# Changes to an antibody Fv directed at a Dyadobacter HMA domain

The antibody Fv covered a largely helical surface of an HMA domain-containing protein from Dyadobacter, where a hydrophobic patch lay beside a helix rich in basic side chains. All structures and binding outcomes described here came from computation rather than experiment.

Target sequence: MVEIFKTNVEKPNQARILINLIQLTFNGYAATFDLEDCDKVLRIKSADCEICAKSVIRVIRQSGFQAEILEDENQTTTLYSTKLSSLFQ

Starting Fv: VH: EVQLVQSGAEVKKPGESLRISCKGSGYGFLLFPVEWVRQMPGKGLEWMGDIQIYFNIITYSPSFQGHVTISADKSISTAYLQWSSLKASDTAMYYCARWSVTKRGEEVYWGQGTLVTVSS VL: DIVMTQTPLSLPVTPGEPASISCKSSQSLLIKGLNESMLTWYLQKPGQSPQLLIYWASDRASGVPDRFSGSGSGTDFTLKISRVEAEDVGVYYCQNLYSPVYTFGQGTKLEIK

Modelled complex:
């Protein structure tokens, strides 16, 4: 499962620390940032079938940053079909 | 399992300094911010600020900026709230709180409160 | 800062009857893309620390009875208790978690008639 987030994380050191925090908080999540992207993209991958976007956003915002779900740049239809099963409330 | 234990009640005079503490237990204490909340006698809850221990970032409510200092000691899993010069209007109950976030949801743990009385 | 306004401030109820508390924020608490609002409800029972009831406007915290429900989005939120019990006495607070400054509402004191 992969989830993609728009953030306002600007600095590589902040991104590294936040990756560590996410991976320590959520066992089995793998986090990466693309800070060269205009959206400061955070990508979360999980071997589990479900990624809790609300919890990830909560952790990012508790750390003093902003986050929202970003539409999958490559496959919008895939995003809806895969994400709806995991994110639909 | 997760407990926040606050220091005991304080009786102080105006102008004195004070530091109260909030000691956490459990593995994740450093991962989540510790928040401070004031409740004046007979009044509601007021958010004072928090410390993001992992990032070492402190946020204050504008009403408390410059009036209190929030800090932490990572080595003993303890957050602090301190005044350099107490006023009678600082008489209140002070709570610390820590959120816990998991894949399944959120929980919050509150300390038992520290009553601070400032009077001549 | 986001101002949180609760109504009513005092709420006397008869046991077994429903209760409803309104909370309005001066700015939207909505997170884009999720259609979820960062609004929290607490209960502070007499002589106790606050306890979490609801987060994300409608999610019940662990151990909270299903007679408690939260609803609303954006700026207008409601906490409902379907059947008030004696243990529900206390002061209810809403809190914004959207801004960096997590402001509380004034509180609603629920009392048994």

Residues were numbered sequentially along each chain, not by an antibody scheme. At the start, the heavy chain covered the patch around target Ile17, Leu21 and Phe65 and reached target Arg58 and Gln62, while the light chain lay against target Lys54, Ile57 and Arg61. Each candidate was made from, and compared with, the best design so far, called the template.

(1) Light-chain Tyr98Ile replaced a residue that lay against target Arg61 and formed a backbone hydrogen bond to it. Predicted affinity was lower, and the starting Fv remained the template. Isoleucine kept the bond but lost the packing, and heavy-chain contacts with target Leu21, Leu24 and Thr25 were also lost. A short, branched side chain may have supported this arrangement less well than an aromatic ring.

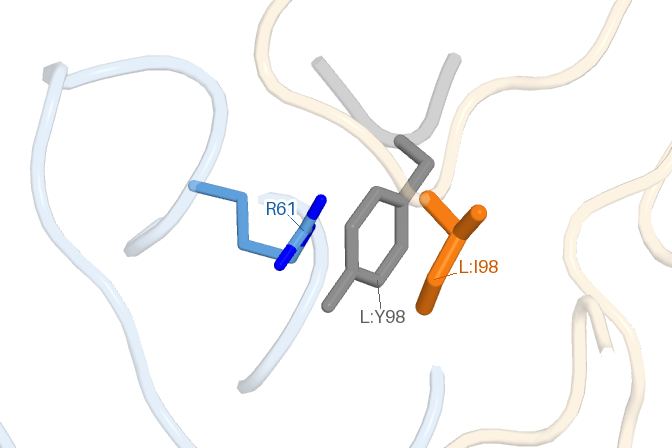
Light-chain Tyr98Ile beside target Arg61, with the old side chain in gray, the new one in orange and target residues in blue. In every panel, a dashed line is a polar contact in that particular model; a bond that most other predictions lack is treated as absent in the text.

(2) Light-chain Met38Phe altered another residue in contact with target Arg61. The candidate underperformed in silico and was dropped. Phenylalanine touched target Ile57 as well as Arg61, but the heavy chain again lost contacts with target Leu21, Leu24 and Thr25. Accommodating the rigid ring may have cost packing elsewhere.

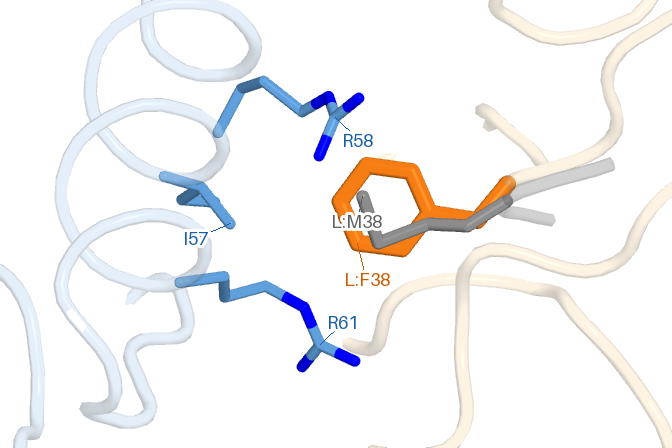
Light-chain Met38Phe with target Ile57, Arg58 and Arg61.

(3) Heavy-chain Tyr54Phe was combined with heavy-chain Ser100Lys. The tyrosine had rested on target Ile17 and Leu21, whereas the serine had no consistent target contact. Predicted affinity was higher, and both changes entered the template. Phenylalanine kept the same partners, the new lysine made no lasting contact, and heavy-chain Lys103 gained packing against target Asn27. Removing a hydroxyl plausibly suited the hydrophobic patch, although neither change was tested alone.

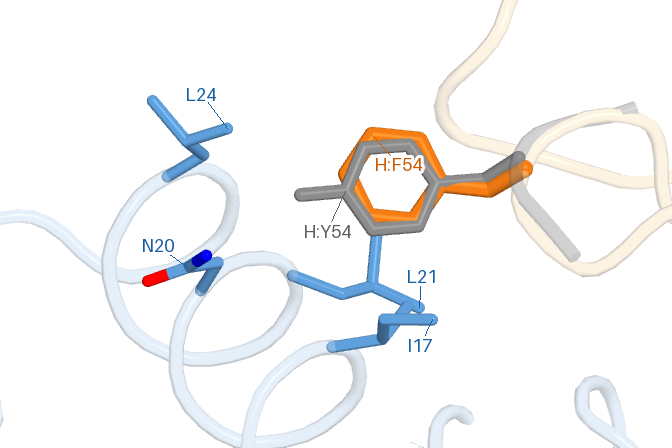
Heavy-chain Tyr54Phe with target Ile17, Asn20, Leu21 and Leu24.

(4) Light-chain Leu34Met and Trp56His were made together. The leucine had contacted target Lys54, Ile57 and Ile69, and the tryptophan had lain against Lys54. Predicted affinity was far lower, so the template stood. The complex could not be modelled with confidence, leaving no contacts to explain the result or to separate the two changes.

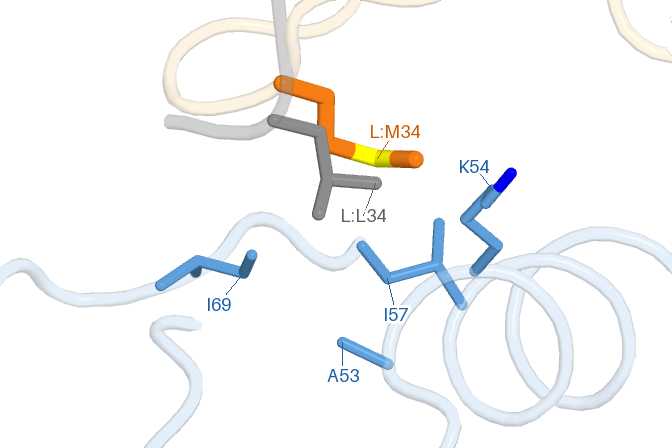
Light-chain Leu34Met with target Ala53, Lys54, Ile57 and Ile69.

(5) Heavy-chain Phe32Leu and Pro33Leu replaced neighbors that had touched target Thr25 and Gln62, respectively. The candidate performed about as well as the template in silico and was not adopted. The Fv shifted, both leucines met target Gln62, and heavy-chain Leu33 also reached target Gly64 and formed a backbone-to-backbone hydrogen bond with Gln62. Lost contacts between CDR-H2 and target Leu18, Leu21 and Ser63 may have offset these gains.

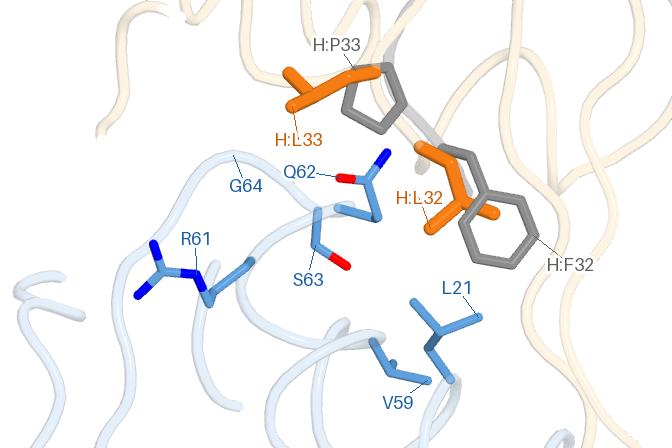
Heavy-chain Phe32Leu and Pro33Leu near target Leu21, Val59, Gln62 and Gly64, with the old binder laid onto the new pose.

(6) Heavy-chain Pro33Lys changed only the proline that lay against target Gln62. This candidate outperformed the template in silico and replaced it. Lysine kept the contact and added a backbone-to-backbone hydrogen bond with Gln62, while heavy-chain Phe32 moved from target Thr25 to Leu21 and Val59. Proline lacks an amide hydrogen and restricts the backbone, so its removal probably permitted the bond. Leucine had formed that bond without a net gain, however, so the lysine side chain or the retained Phe32 may also have mattered.

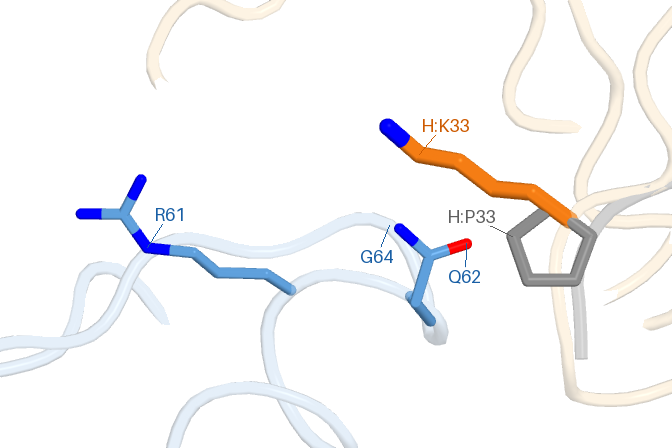
Heavy-chain Pro33Lys near target Arg61, Gln62 and Gly64, with the old binder laid onto the new pose.

(7) Heavy-chain Ile57Trp was paired with light-chain Asp59Arg. The isoleucine had covered target Gly64 and Phe65, and the aspartate had formed a salt bridge with target Lys54. The pair lowered predicted affinity and was discarded. Tryptophan kept the old contacts and reached target Gln14, but arginine found no stable partner. Losing the salt bridge through charge reversal was the likelier cause, though the bulkier ring could have contributed.

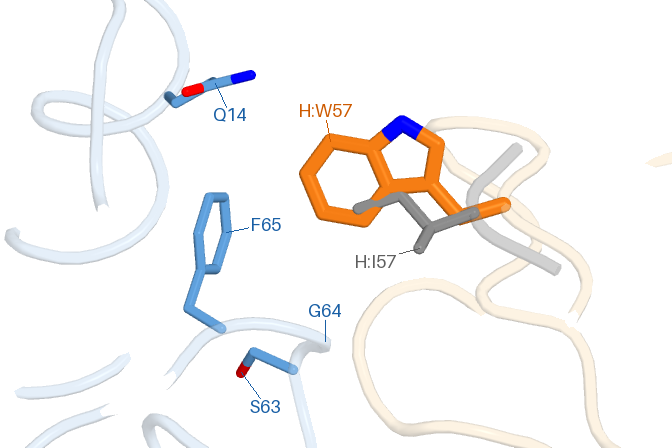
Heavy-chain Ile57Trp with target Gln14, Ser63, Gly64 and Phe65.

(8) Heavy-chain Phe32His exchanged the ring that now sat against target Leu21, Val59 and Gln62. Predicted affinity was about the same, and phenylalanine was retained. Histidine still met Leu21 and Gln62 but not Val59, suggesting that a smaller, more polar ring could do most of the same work.

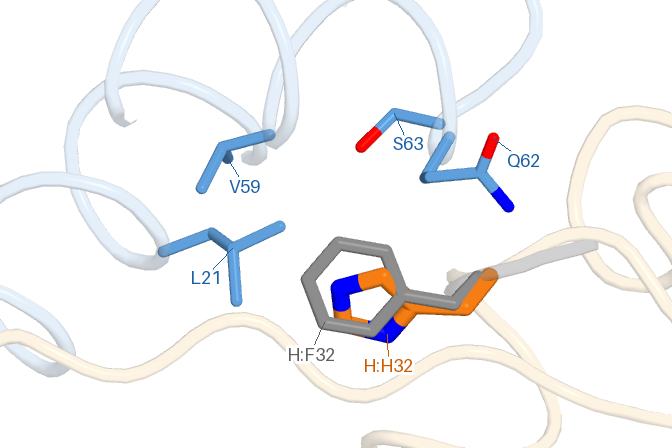
Heavy-chain Phe32His with target Leu21, Val59, Gln62 and Ser63.

(9) Light-chain Asn35Asp and Tyr102His altered an asparagine with no regular target contact and a tyrosine hydrogen-bonded to target Gln62. In silico the candidate was roughly level with the template, which was kept. The aspartate remained unengaged and the histidine only grazed Gln62. Heavy-chain Glu35 gained a hydrogen bond to that glutamine, possibly compensating.

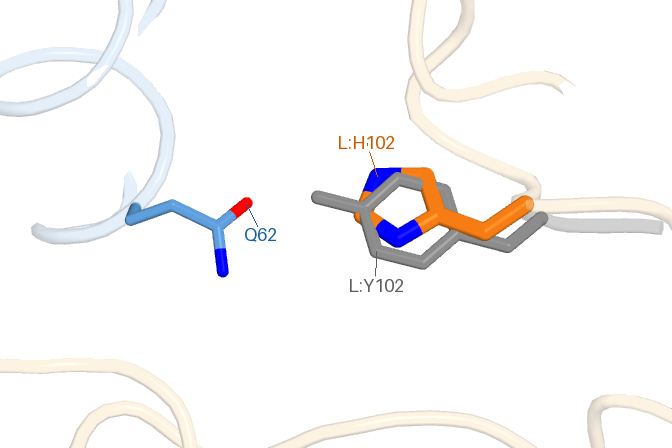
Light-chain Tyr102His with target Gln62.

(10) Heavy-chain Tyr27Phe accompanied light-chain Lys32Glu. The tyrosine had made no persistent contact, and the lysine had only brushed target Glu68, Ile69 and Glu71. Predicted affinity hardly moved, and neither change was kept. Phenylalanine likewise lacked a steady partner, while glutamate lay near the like charge of target Glu71. Any repulsion may have been weak at such a loosely engaged position.

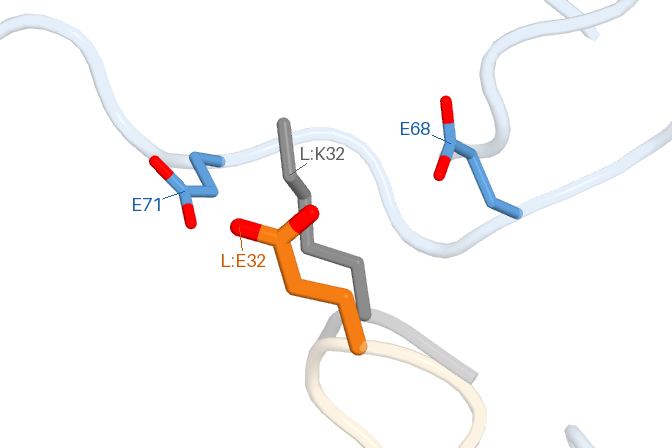
Light-chain Lys32Glu with target Glu68 and Glu71.

(11) Light-chain Tyr98Phe removed the hydroxyl from a residue whose contact in this template was a backbone hydrogen bond to target Arg61. With predicted affinity essentially unchanged, the template stayed. The bond persisted, as expected for a main-chain interaction, and the hydroxyl appeared dispensable.

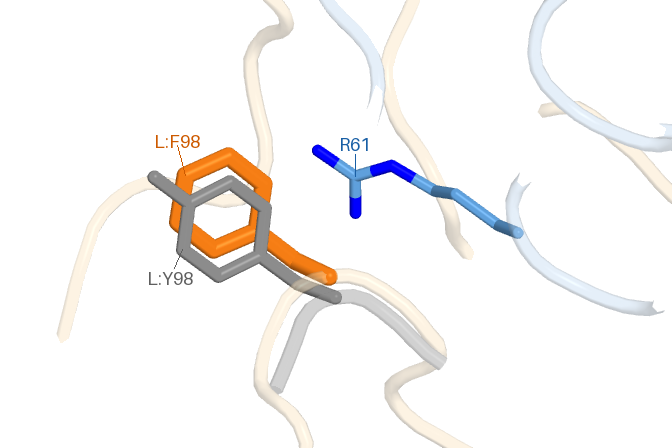
Light-chain Tyr98Phe with target Arg61.

(12) Heavy-chain Glu106Trp was combined with light-chain Trp56Asp. The glutamate had formed a salt bridge with target Arg58, and the tryptophan had lain against target Lys54 and Arg58. The combination underperformed in silico and was set aside. Heavy-chain Trp106 hydrogen-bonded to target Ser55 and took over contacts with Ser55, Arg58 and Val59 from heavy-chain Val101, while light-chain Asp56 paired with Arg58. The new salt bridge apparently did not repay the loss of the original bridge and packing.

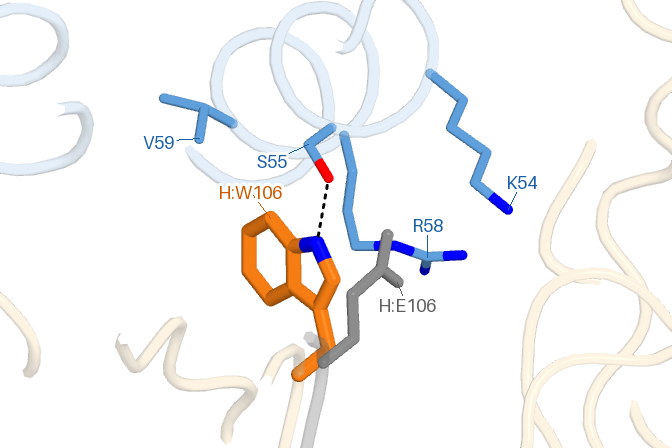
Heavy-chain Glu106Trp with target Lys54, Ser55, Arg58 and Val59.

(13) Heavy-chain Arg104Lys and light-chain Met38Arg replaced an arginine without stable target contact and the methionine beside target Arg61. This candidate underperformed by a wide margin in silico and was rejected. The lysine remained unengaged, but light-chain Arg38 lay close to target Arg58. The Fv shifted, and light-chain Tyr102 lost its hydrogen bond to target Gln62. Repulsion between the arginines was the most plausible explanation.

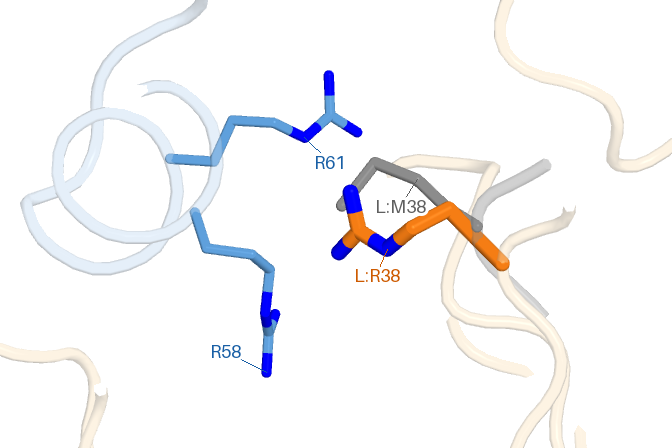
Light-chain Met38Arg with target Arg58 and Arg61.

(14) Heavy-chain Leu31Ile was made with light-chain Leu97Arg. The former leucine had rested on target Ile17 and Leu21, and the latter had only skimmed target Arg58, Arg61 and Gln62. Predicted affinity was similar, leaving the template in place. Isoleucine made only faint contacts, and arginine hydrogen-bonded to target Gln62 while approaching the positive charge of Arg58. The new bond may have balanced looser packing and repulsion.

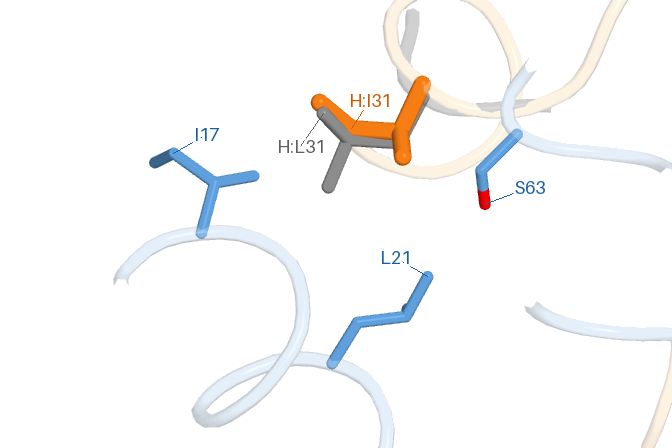
Heavy-chain Leu31Ile with target Ile17, Leu21 and Ser63.

(15) Heavy-chain Arg104Asp and light-chain Met38Phe replaced the unengaged arginine and the methionine touching target Arg61. The candidate roughly matched the template in silico and was not carried forward. Aspartate made no regular contact, while phenylalanine met target Ile57, Arg58 and Arg61. As in candidate 2, extra packing here brought no gain. The absence of a penalty this time could have reflected either the newer template or the accompanying aspartate.

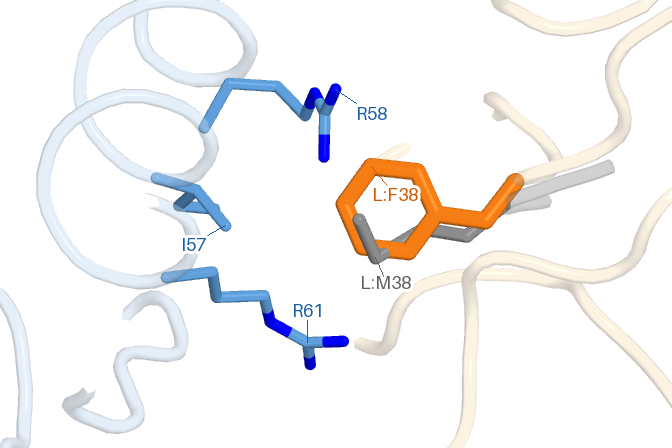
Light-chain Met38Phe with target Ile57, Arg58 and Arg61.

(16) Light-chain Tyr55Phe altered a framework residue in marginal contact with target Arg58. No clear difference in predicted affinity emerged, and tyrosine was kept. Phenylalanine had no consistent contact, and heavy-chain Trp99 lost its packing against Arg58, suggesting that neither interaction was decisive here.

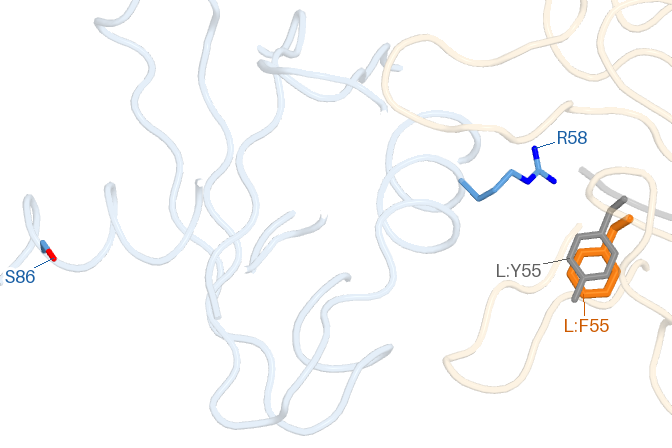
Light-chain Tyr55Phe with target Arg58 and Ser86.

(17) Heavy-chain Arg104Asn and light-chain Met38Asp again changed the arginine that lacked a target partner and the methionine against target Arg61. Predicted affinity was higher, and the candidate became the template. Asparagine stayed unengaged, whereas aspartate formed a salt bridge with target Arg58. Light-chain Tyr98 lost its backbone hydrogen bond to target Arg61. Charge complementarity probably explained the gain, consistent with candidate 13, although the aspartate was never tested alone.

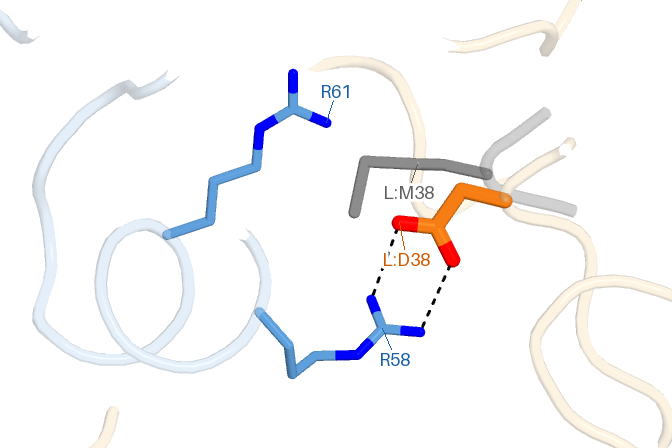
Light-chain Met38Asp with target Arg58 and Arg61.

(18) Light-chain Asp38Tyr and Leu97Asn replaced the aspartate paired with target Arg58 and the leucine lightly touching target Arg58, Arg61 and Gln62. Predicted affinity was lower, and the template was retained. Tyrosine lay against target Ile57 and Arg61, and light-chain Asn97 and Tyr98 formed backbone hydrogen bonds to Arg61. These additions seemingly could not make up for the lost salt bridge.

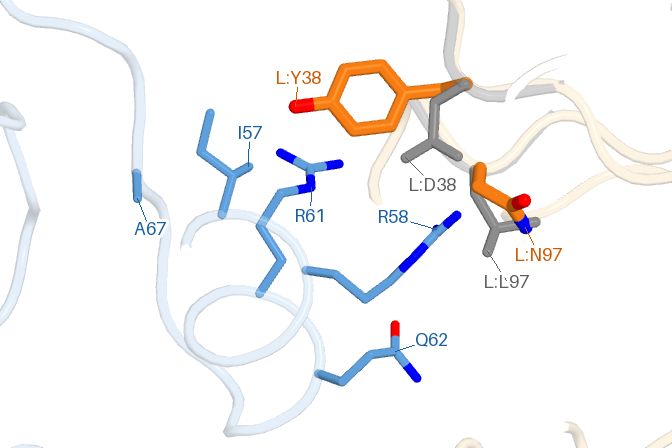
Light-chain Asp38Tyr and Leu97Asn with target Ile57, Arg58, Arg61 and Gln62.

Candidate 17 was the best design overall, with a confidently modelled interface and a predicted affinity far higher than that of the starting Fv. It carried heavy-chain Pro33Lys, Tyr54Phe, Ser100Lys and Arg104Asn, together with light-chain Met38Asp.

Final Fv: VH: EVQLVQSGAEVKKPGESLRISCKGSGYGFLLFKVEWVRQMPGKGLEWMGDIQIFFNIITYSPSFQGHVTISADKSISTAYLQWSSLKASDTAMYYCARWKVTKNGEEVYWGQGTLVTVSS VL: DIVMTQTPLSLPVTPGEPASISCKSSQSLLIKGLNESDLTWYLQKPGQSPQLLIYWASDRASGVPDRFSGSGSGTDFTLKISRVEAEDVGVYYCQNLYSPVYTFGQGTKLEIK

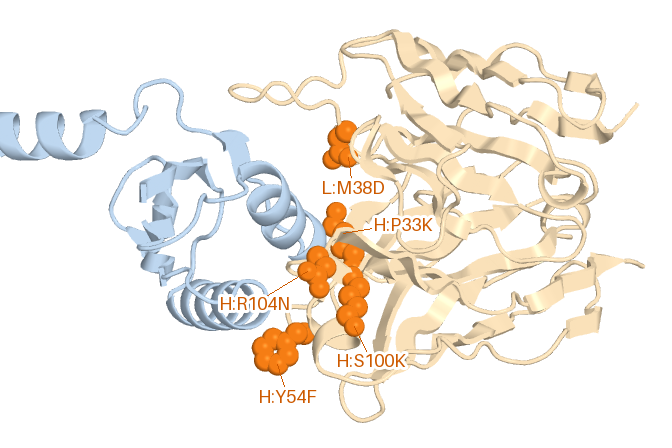
The whole final complex, with the target in pale blue, the binder in pale orange and side chains that differ from the start as orange spheres.

Opposite the target's basic helix, the predictions favored acidic side chains backed by hydrophobic packing. Heavy-chain Glu106 and light-chain Asp38 paired with target Arg58, and light-chain Glu36 and Asp59 with target Lys54. Light-chain Leu34 and Trp56 and heavy-chain Trp99 and Val101 packed around these pairs. At light-chain position 98, an aromatic ring appeared preferable to isoleucine.

At target Gln62, the favored arrangement combined a backbone hydrogen bond from heavy-chain position 33, where lysine improved on proline, with a hydrogen-bonding partner such as light-chain Tyr102. The patch around target Ile17, Leu21 and Phe65 was met by aromatic or aliphatic residues at heavy-chain positions 27, 31, 32, 54, 55 and 57, with histidine tolerated at 32.

Although much of the evidence came from paired changes, the predictions argued against positive charge at light-chain positions 38 and 59, against replacing light-chain Leu34 and Trp56, and against trading a salt bridge to target Lys54 or Arg58 for added aromatic bulk.